Interviewer: One methionine stands out in this site. It is the only one there, it lies on a strand, and a phenylalanine from the antibody's heavy chain rests against it. The target is a DUF559 domain-containing protein from an unclassified Asticcacaulis, perhaps only one domain of it, and the binder is an antibody Fv.
Target sequence: MSLPERLLWARLKHRDKGLPVFKRQYPFAPYVFDFYCAKLKLIIEIDGWSHNVGDQPEKDEFRDAFLLERGFEIMRISAQDILSDPDDIADGIYRYTAERVRQRH
Starting design, heavy and light variable domains: VH: DVQLQESGPGLVKPSQSLSLTCTVTGYSITRHDDWNWIRQFPGNELEWMGYIRSKGKTNYNPSLKSRISITRDTSKNQFFLQLNPVTTEDTATYYCARTNRFINYIDYWGQGTLVTVSA VL: DIKMTQSPSLMSASPGEKVTMTCSASSSLSYIYWYQQKPRSSPKPWIYLTRKLTSGVPARFSGSGSGTSYSLTISSMEAEDAATYYCQQSYSLPYTFGAGTKLEIK
What surrounds that methionine?

Designer: Met75 shares a greasy patch with Ile77, Ile89 and Gly92, all facing H:Phe102. Around it are many acids, including Glu61, Glu73, Asp81, Asp85 and Asp88, plus the basic Arg95. H: and L: mark the antibody's heavy and light chains, numbered sequentially; residues without a prefix are the target's. Structures and outcomes alike are computed, plausible but untested by experiment. Each mutant is compared with the baseline, the best design so far.

Interviewer: The first mutant combines H:tyrosine 27 to arginine, H:threonine 30 to serine and L:serine 28 to aspartate. H:Tyr27 lies against Arg95, H:Thr30 grazes Asp88, and L:Ser28 hydrogen-bonds to Glu61. Up, down, or flat: predicted binding after these changes?

Designer: Down, by a large predicted margin. The model can't place this mutant confidently, so there are no new contacts to read. Two changes put like charges near each other, arginine by Arg95 and aspartate by Glu61, which may hurt, but the trio doesn't separate their effects.

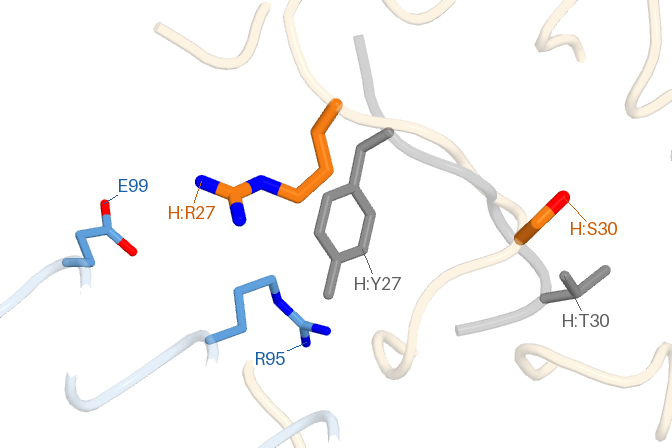
H:tyrosine 27 to arginine and H:threonine 30 to serine, with old side chains gray, new ones orange, and the target's Arg95 and Glu99 blue. Only one of the repeated predictions is pictured each time, with dashes for its possible hydrogen bonds; the text counts only contacts that most of the models share.

Interviewer: Next, H:lysine 55 to arginine, in the second heavy loop. The lysine forms a salt bridge with Asp85 and also touches Asp88. Could this change give the binder a tighter predicted hold on the target?

Designer: No, a much looser hold is predicted, and the mutant has no reliable pose. The positive charge is kept, so charge alone doesn't explain the fall. Arginine's larger size may matter, but the contacts can't confirm it.

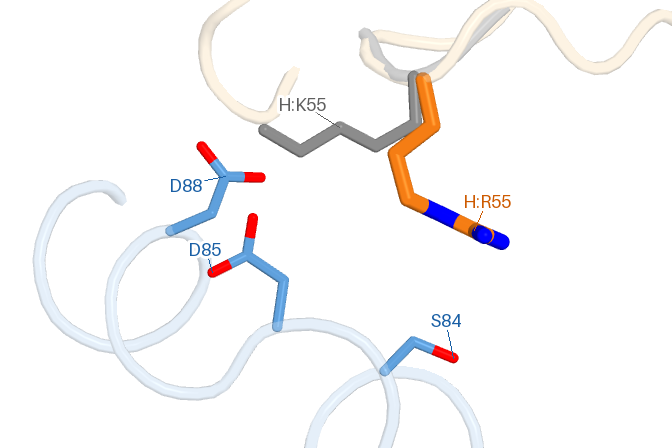
H:lysine 55 to arginine, laid onto the earlier design's pose, near the target's Ser84, Asp85 and Asp88.

Interviewer: Now a framework position: L:tyrosine 48 to lysine. The tyrosine makes only light contact with Tyr96, Arg100 and Gln103. In which direction does the change shift predicted affinity?

Designer: Downward; affinity likely drops a lot. Again the model settles on no trustworthy placement. Lysine gives up the aromatic ring and brings a positive charge near Arg100, a likely source of repulsion.

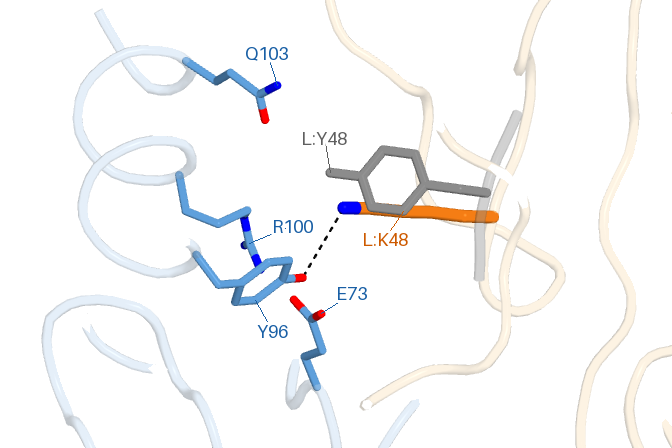
L:tyrosine 48 to lysine, with the target's Glu73, Tyr96, Arg100 and Gln103.

Interviewer: H:serine 54 to tyrosine is the next mutant. That serine just brushes Asp88. Up, down, or flat for predicted binding?

Designer: Down, and far down, in the model's estimate. The new tyrosine can't be placed with confidence. It is much bulkier than serine, so crowding is a reasonable guess.

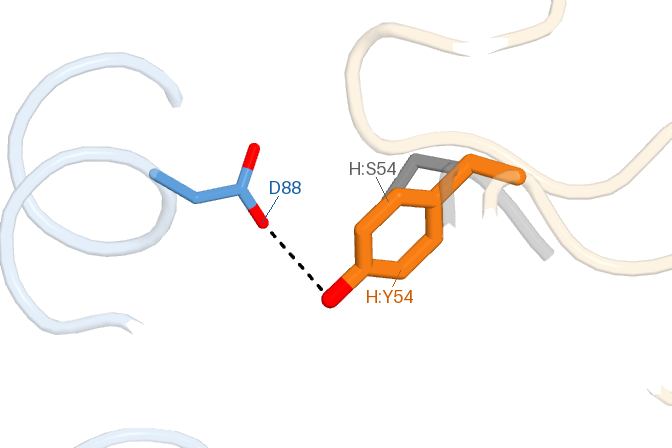
H:serine 54 to tyrosine, beside the target's Asp88.

Interviewer: Back to the first heavy loop, with H:tyrosine 27 to glutamine alone. The tyrosine rests against Arg95. Could glutamine give a tighter predicted hold?

Designer: No, a looser hold is predicted, a plain loss rather than a large one. Glutamine still lies against Arg95, so the contact survives. What disappears is the aromatic ring, which probably suits that arginine better.

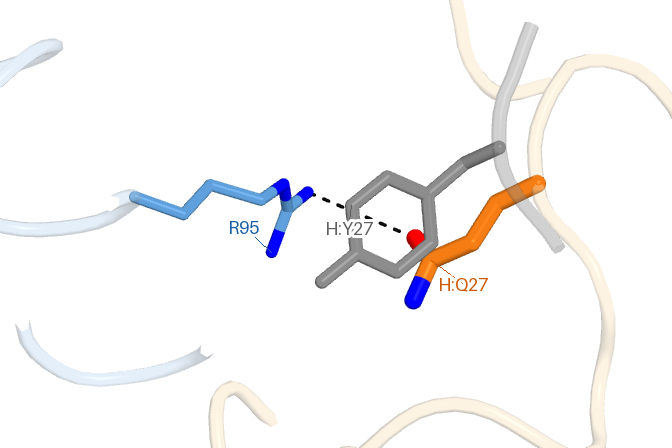
H:tyrosine 27 to glutamine, beside the target's Arg95.

Interviewer: The next mutant joins H:arginine 101 to serine with L:threonine 54 to alanine and L:tyrosine 95 to phenylalanine. H:Arg101 forms a salt bridge with Asp81; the two light-chain residues hold no lasting contact with the target. Which way does predicted affinity move?

Designer: Downward; a large drop is likely, with no dependable pose. Serine can't replace arginine's charge opposite Asp81, which makes that change the natural suspect. With three changes together, it stays a suspect.

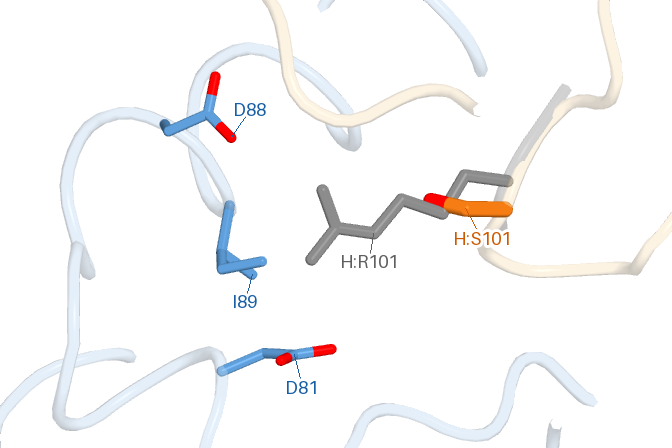
H:arginine 101 to serine, with the target's Asp81, Asp88 and Ile89.

Interviewer: Then take the position by itself: H:arginine 101 to leucine, removing the same salt bridge to Asp81. Up, down, or flat, as predicted?

Designer: Down, again by a wide predicted margin, and without a confident placement. Only one residue changes here, so this loss does belong to position 101. Leucine is uncharged and greasy, a likely poor partner for an aspartate.

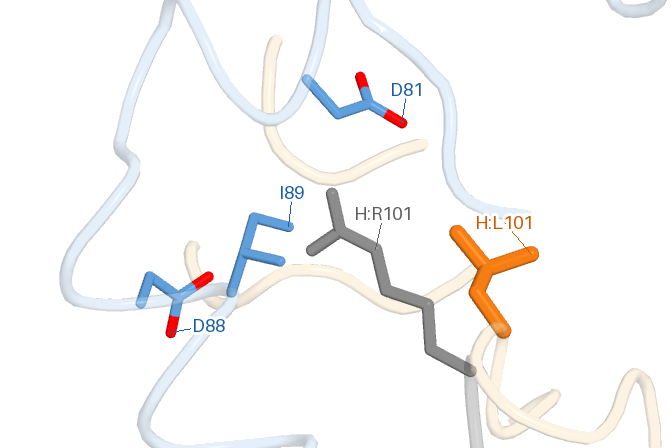
H:arginine 101 to leucine, with the target's Asp81, Asp88 and Ile89.

Interviewer: On the light chain, L:serine 30 to asparagine. The serine has slight contact with Asp64 and Leu68. Could the change tighten the predicted hold?

Designer: No, the hold is expected to stay similar, so the baseline stands. Asparagine lightly touches Asp64 and Arg76 instead. One small polar residue replaces another, which may be why little changes.

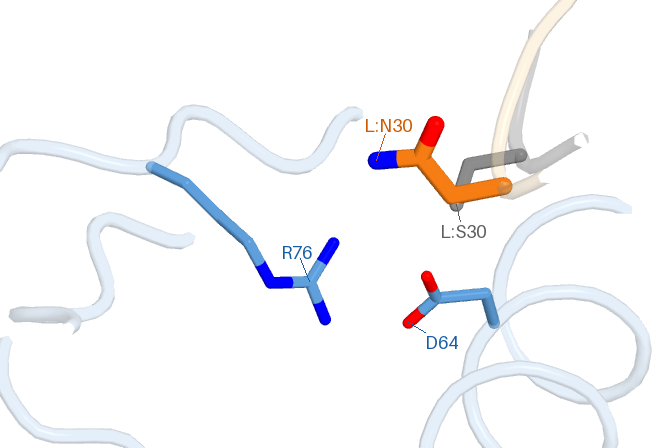
L:serine 30 to asparagine, near the target's Asp64 and Arg76.

Interviewer: Another triple mutant: H:arginine 31 to histidine, H:asparagine 59 to aspartate and H:arginine 101 to serine. H:Arg31 has a salt bridge with Asp91, H:Arg101 has one with Asp81, and H:Asn59 has no steady partner on the target. What direction is predicted for affinity?

Designer: Downward, and strongly so. No pose is reliable enough to show new contacts. Losing arginine's charge opposite Asp81 probably contributes, but the separate effects of the other two changes can't be read here.

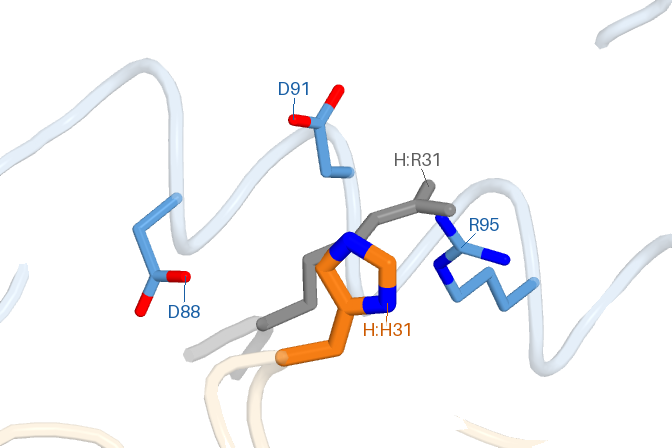
H:arginine 31 to histidine, with the target's Asp88, Asp91 and Arg95.

Interviewer: H:asparagine 100 to leucine, in the third heavy loop. The asparagine lightly touches Tyr96. Up, down, or flat for predicted binding?

Designer: Down, with a large predicted loss and no clear placement. Leucine lacks asparagine's polar group, which may matter, though such a slight starting contact doesn't explain so big a fall.

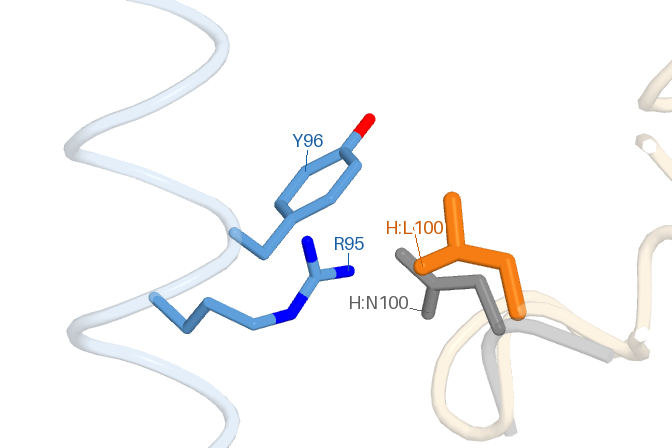
H:asparagine 100 to leucine, near the target's Arg95 and Tyr96.

Interviewer: Three heavy-chain changes now: H:tyrosine 27 to leucine, H:arginine 31 to aspartate and H:isoleucine 103 to leucine. The old residues touch Arg95, form a salt bridge with Asp91, and lie against Tyr96, in that order. Could this mutant hold the target more tightly, by prediction?

Designer: No, a much looser hold is predicted, and the model finds no convincing pose. Aspartate at 31 would put a negative charge near Asp91, a plausible problem, but the shares of the three changes remain unknown.

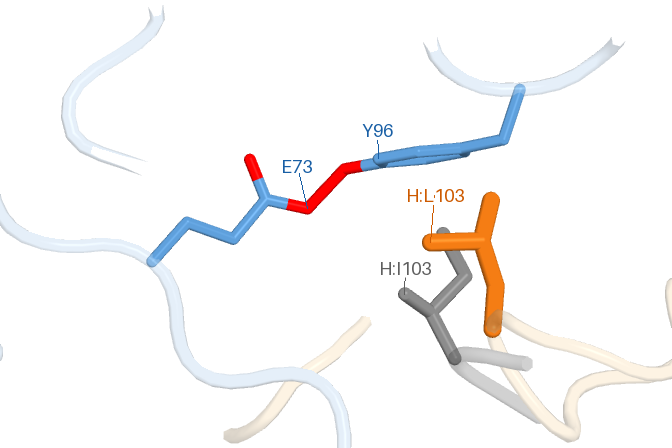
H:isoleucine 103 to leucine, near the target's Glu73 and Tyr96.

Interviewer: The next mutant has H:histidine 32 to tyrosine, H:aspartate 34 to asparagine and L:lysine 52 to leucine. H:His32 hydrogen-bonds to Asp88 through its backbone and touches Asp88, Asp91, Gly92 and Arg95. H:Asp34 has no steady target contact, and L:Lys52 lies along Glu73. Where does predicted affinity go?

Designer: Downward, by a large amount. The mutant can't be positioned confidently, and nothing in the contacts singles out one of the three changes.

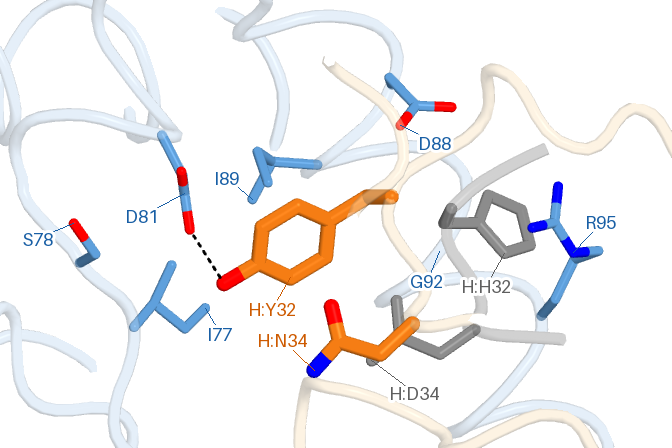
H:histidine 32 to tyrosine and H:aspartate 34 to asparagine, with nearby target residues including Asp81, Asp88, Ile89 and Arg95.

Interviewer: H:arginine 31 to tyrosine comes next, alone. The arginine has its salt bridge with Asp91. Up, down, or flat, as predicted?

Designer: Up, a plain predicted gain, and this mutant becomes the baseline. H:Tyr31 now rests against Arg95, and the whole pose shifts. H:His32 gains Ile89 but loses its backbone hydrogen bond to Asp88 and its contacts with Asp91 and Gly92. H:Asn100 now sits against Tyr96, and H:Tyr108 hydrogen-bonds to Glu99. A neutral aromatic ring probably suits Arg95 better than another positive charge.

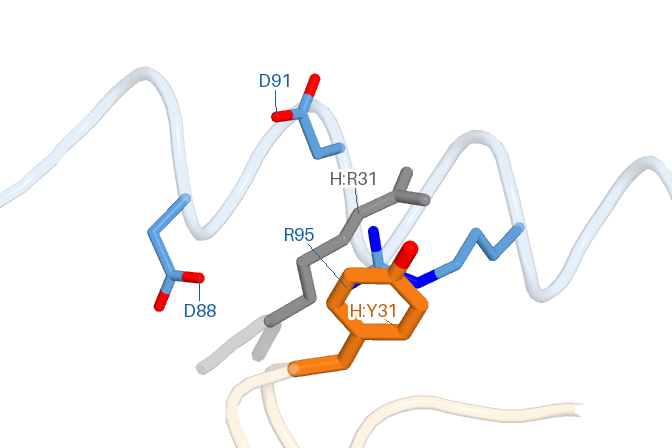
H:arginine 31 to tyrosine, with the target's Asp88, Asp91 and Arg95.

Interviewer: On that new baseline, H:histidine 32 to tyrosine by itself. The histidine hydrogen-bonds to Asp88 and lies against Ile89. Could the change bring a tighter predicted hold?

Designer: Yes, a plainly tighter hold is predicted, and the baseline moves again. H:Tyr32 hydrogen-bonds to Asp81 and lies against both Asp81 and Ile89. Tyrosine likely suits this mixed spot because it offers both a ring and a polar hydroxyl. The same change sat in an earlier losing trio, but with other partners and before the pose shifted.

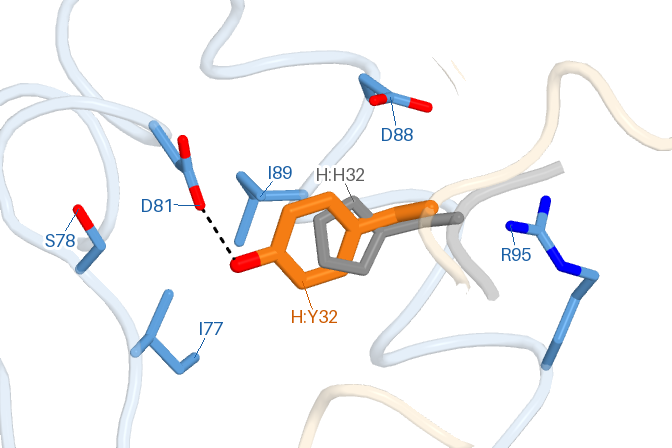
H:histidine 32 to tyrosine, with nearby target residues including Asp81, Asp88 and Ile89.

Interviewer: Three changes away from the contacts: H:asparagine 59 to aspartate, H:tyrosine 105 to glutamate and L:isoleucine 32 to valine. None of the old residues has a lasting target contact. Which way does predicted affinity shift?

Designer: Neither direction; affinity is likely about unchanged, and the baseline stays. The new residues don't reach the target either. Nearby, L:Tyr31 takes over the contact and hydrogen bond to Asp64 from L:Ser30, and L:Gly67 gains a backbone hydrogen bond to Glu61. These exchanges seem to add little overall.

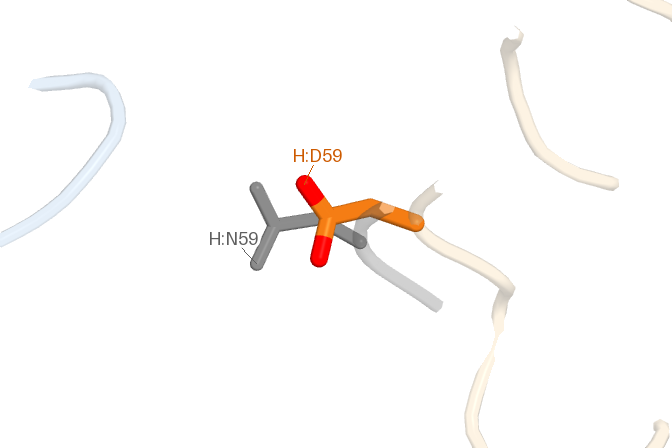
H:asparagine 59 to aspartate, with no target residue close enough to be drawn.

Interviewer: L:tyrosine 91 to lysine, in the third light loop. The tyrosine touches Glu61 and hydrogen-bonds to it. Up, down, or flat for predicted binding?

Designer: Flat, by prediction; the baseline is kept. Lysine forms a salt bridge with Glu61, as opposite charges can. It probably just replaces one polar contact with another.

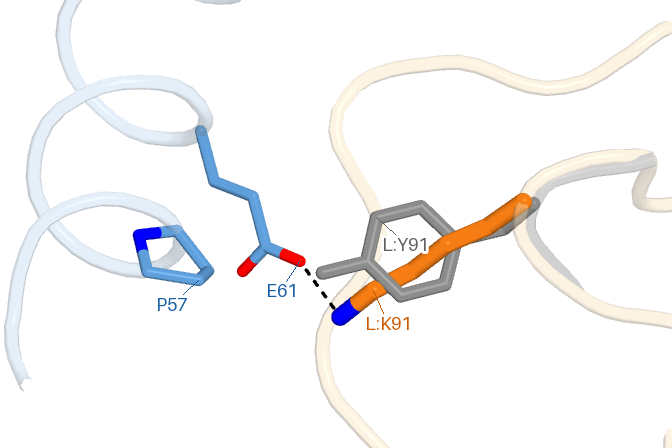
L:tyrosine 91 to lysine, near the target's Pro57 and Glu61.

Interviewer: Now H:isoleucine 103 to valine, L:lysine 52 to leucine and L:tyrosine 91 to aspartate together. H:Ile103 sits against Tyr96. L:Lys52 touches Glu73, and its side chain hydrogen-bonds to the backbone of Gly71. L:Tyr91 has its contact and hydrogen bond with Glu61. Could this mutant gain a tighter predicted hold?

Designer: Yes, a plainly tighter hold is predicted, and it becomes the baseline. L:Leu52 lies against Leu68 and Glu73, H:Val103 keeps only slight contacts with Glu73, Ile74 and Tyr96, and L:Asp91 reaches nothing. H:Phe102 gains Tyr96, while L:Tyr31 takes Asp64 over from L:Ser30 and L:Leu49 loses Glu73. Leucine against Leu68 is a sensible greasy pairing, but the gain can't be assigned to any one change.

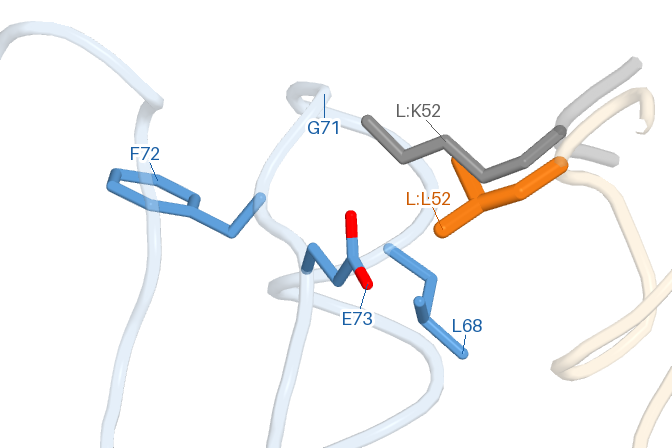
L:lysine 52 to leucine, with the target's Leu68, Gly71, Phe72 and Glu73.

Interviewer: And L:serine 28 to valine, on this baseline? The serine hydrogen-bonds to Glu61. In which direction is affinity predicted to move?

Designer: Neither; it likely stays about the same, so the serine remains. Valine only skims Glu61. It can't make the side-chain hydrogen bond, which suggests that bond adds little here.

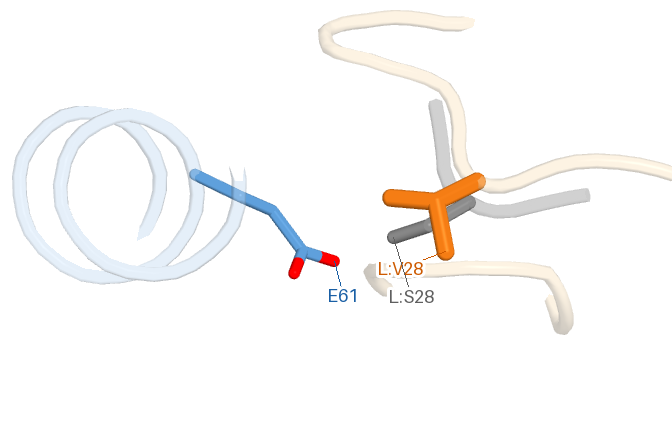
L:serine 28 to valine, beside the target's Glu61.

Interviewer: Which design stands as the overall best?

Designer: The baseline just before that valine change. It carries tyrosines at H:31 and H:32, valine at H:103, leucine at L:52 and aspartate at L:91, and is predicted to bind far better than the start.
Final design: VH: DVQLQESGPGLVKPSQSLSLTCTVTGYSITYYDDWNWIRQFPGNELEWMGYIRSKGKTNYNPSLKSRISITRDTSKNQFFLQLNPVTTEDTATYYCARTNRFVNYIDYWGQGTLVTVSA VL: DIKMTQSPSLMSASPGEKVTMTCSASSSLSYIYWYQQKPRSSPKPWIYLTRLLTSGVPARFSGSGSGTSYSLTISSMEAEDAATYYCQQSDSLPYTFGAGTKLEIK

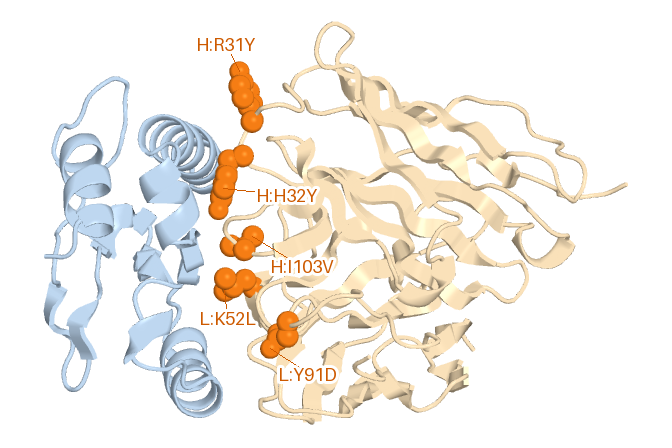
The whole final complex, with the target pale blue, the binder pale orange, and the side chains that differ from the start as orange spheres.

Interviewer: So what does this target want from a binder?

Designer: The predictions favor positive charge facing the acids, at exact positions. H:Arg101 pairs with Asp81, and leucine there is costly by itself. H:Lys55 pairs with Asp85, and even arginine is predicted to do badly. Aromatic residues suit the first heavy loop: tyrosine at H:27 and H:31 beside Arg95, and at H:32 beside Asp81 and Ile89. H:Phe102 fills the greasy patch around Met75, though no mutant tests it.

The predictions also favor keeping asparagine at H:100, a small residue at H:54 and tyrosine at L:48, where lysine fares badly. Leucine at L:52 looks promising beside Leu68, but it appears only in groups, one losing and one winning, so its own value is unsettled, as is that of valine at H:103. Around Glu61 the light chain seems tolerant: valine at L:28 and lysine at L:91 change little, and aspartate at L:91 is known only from the winning group. What to avoid, on these predictions, is losing the charge at H:101, adding bulk at H:54, or placing positive charge near Arg95 and Arg100.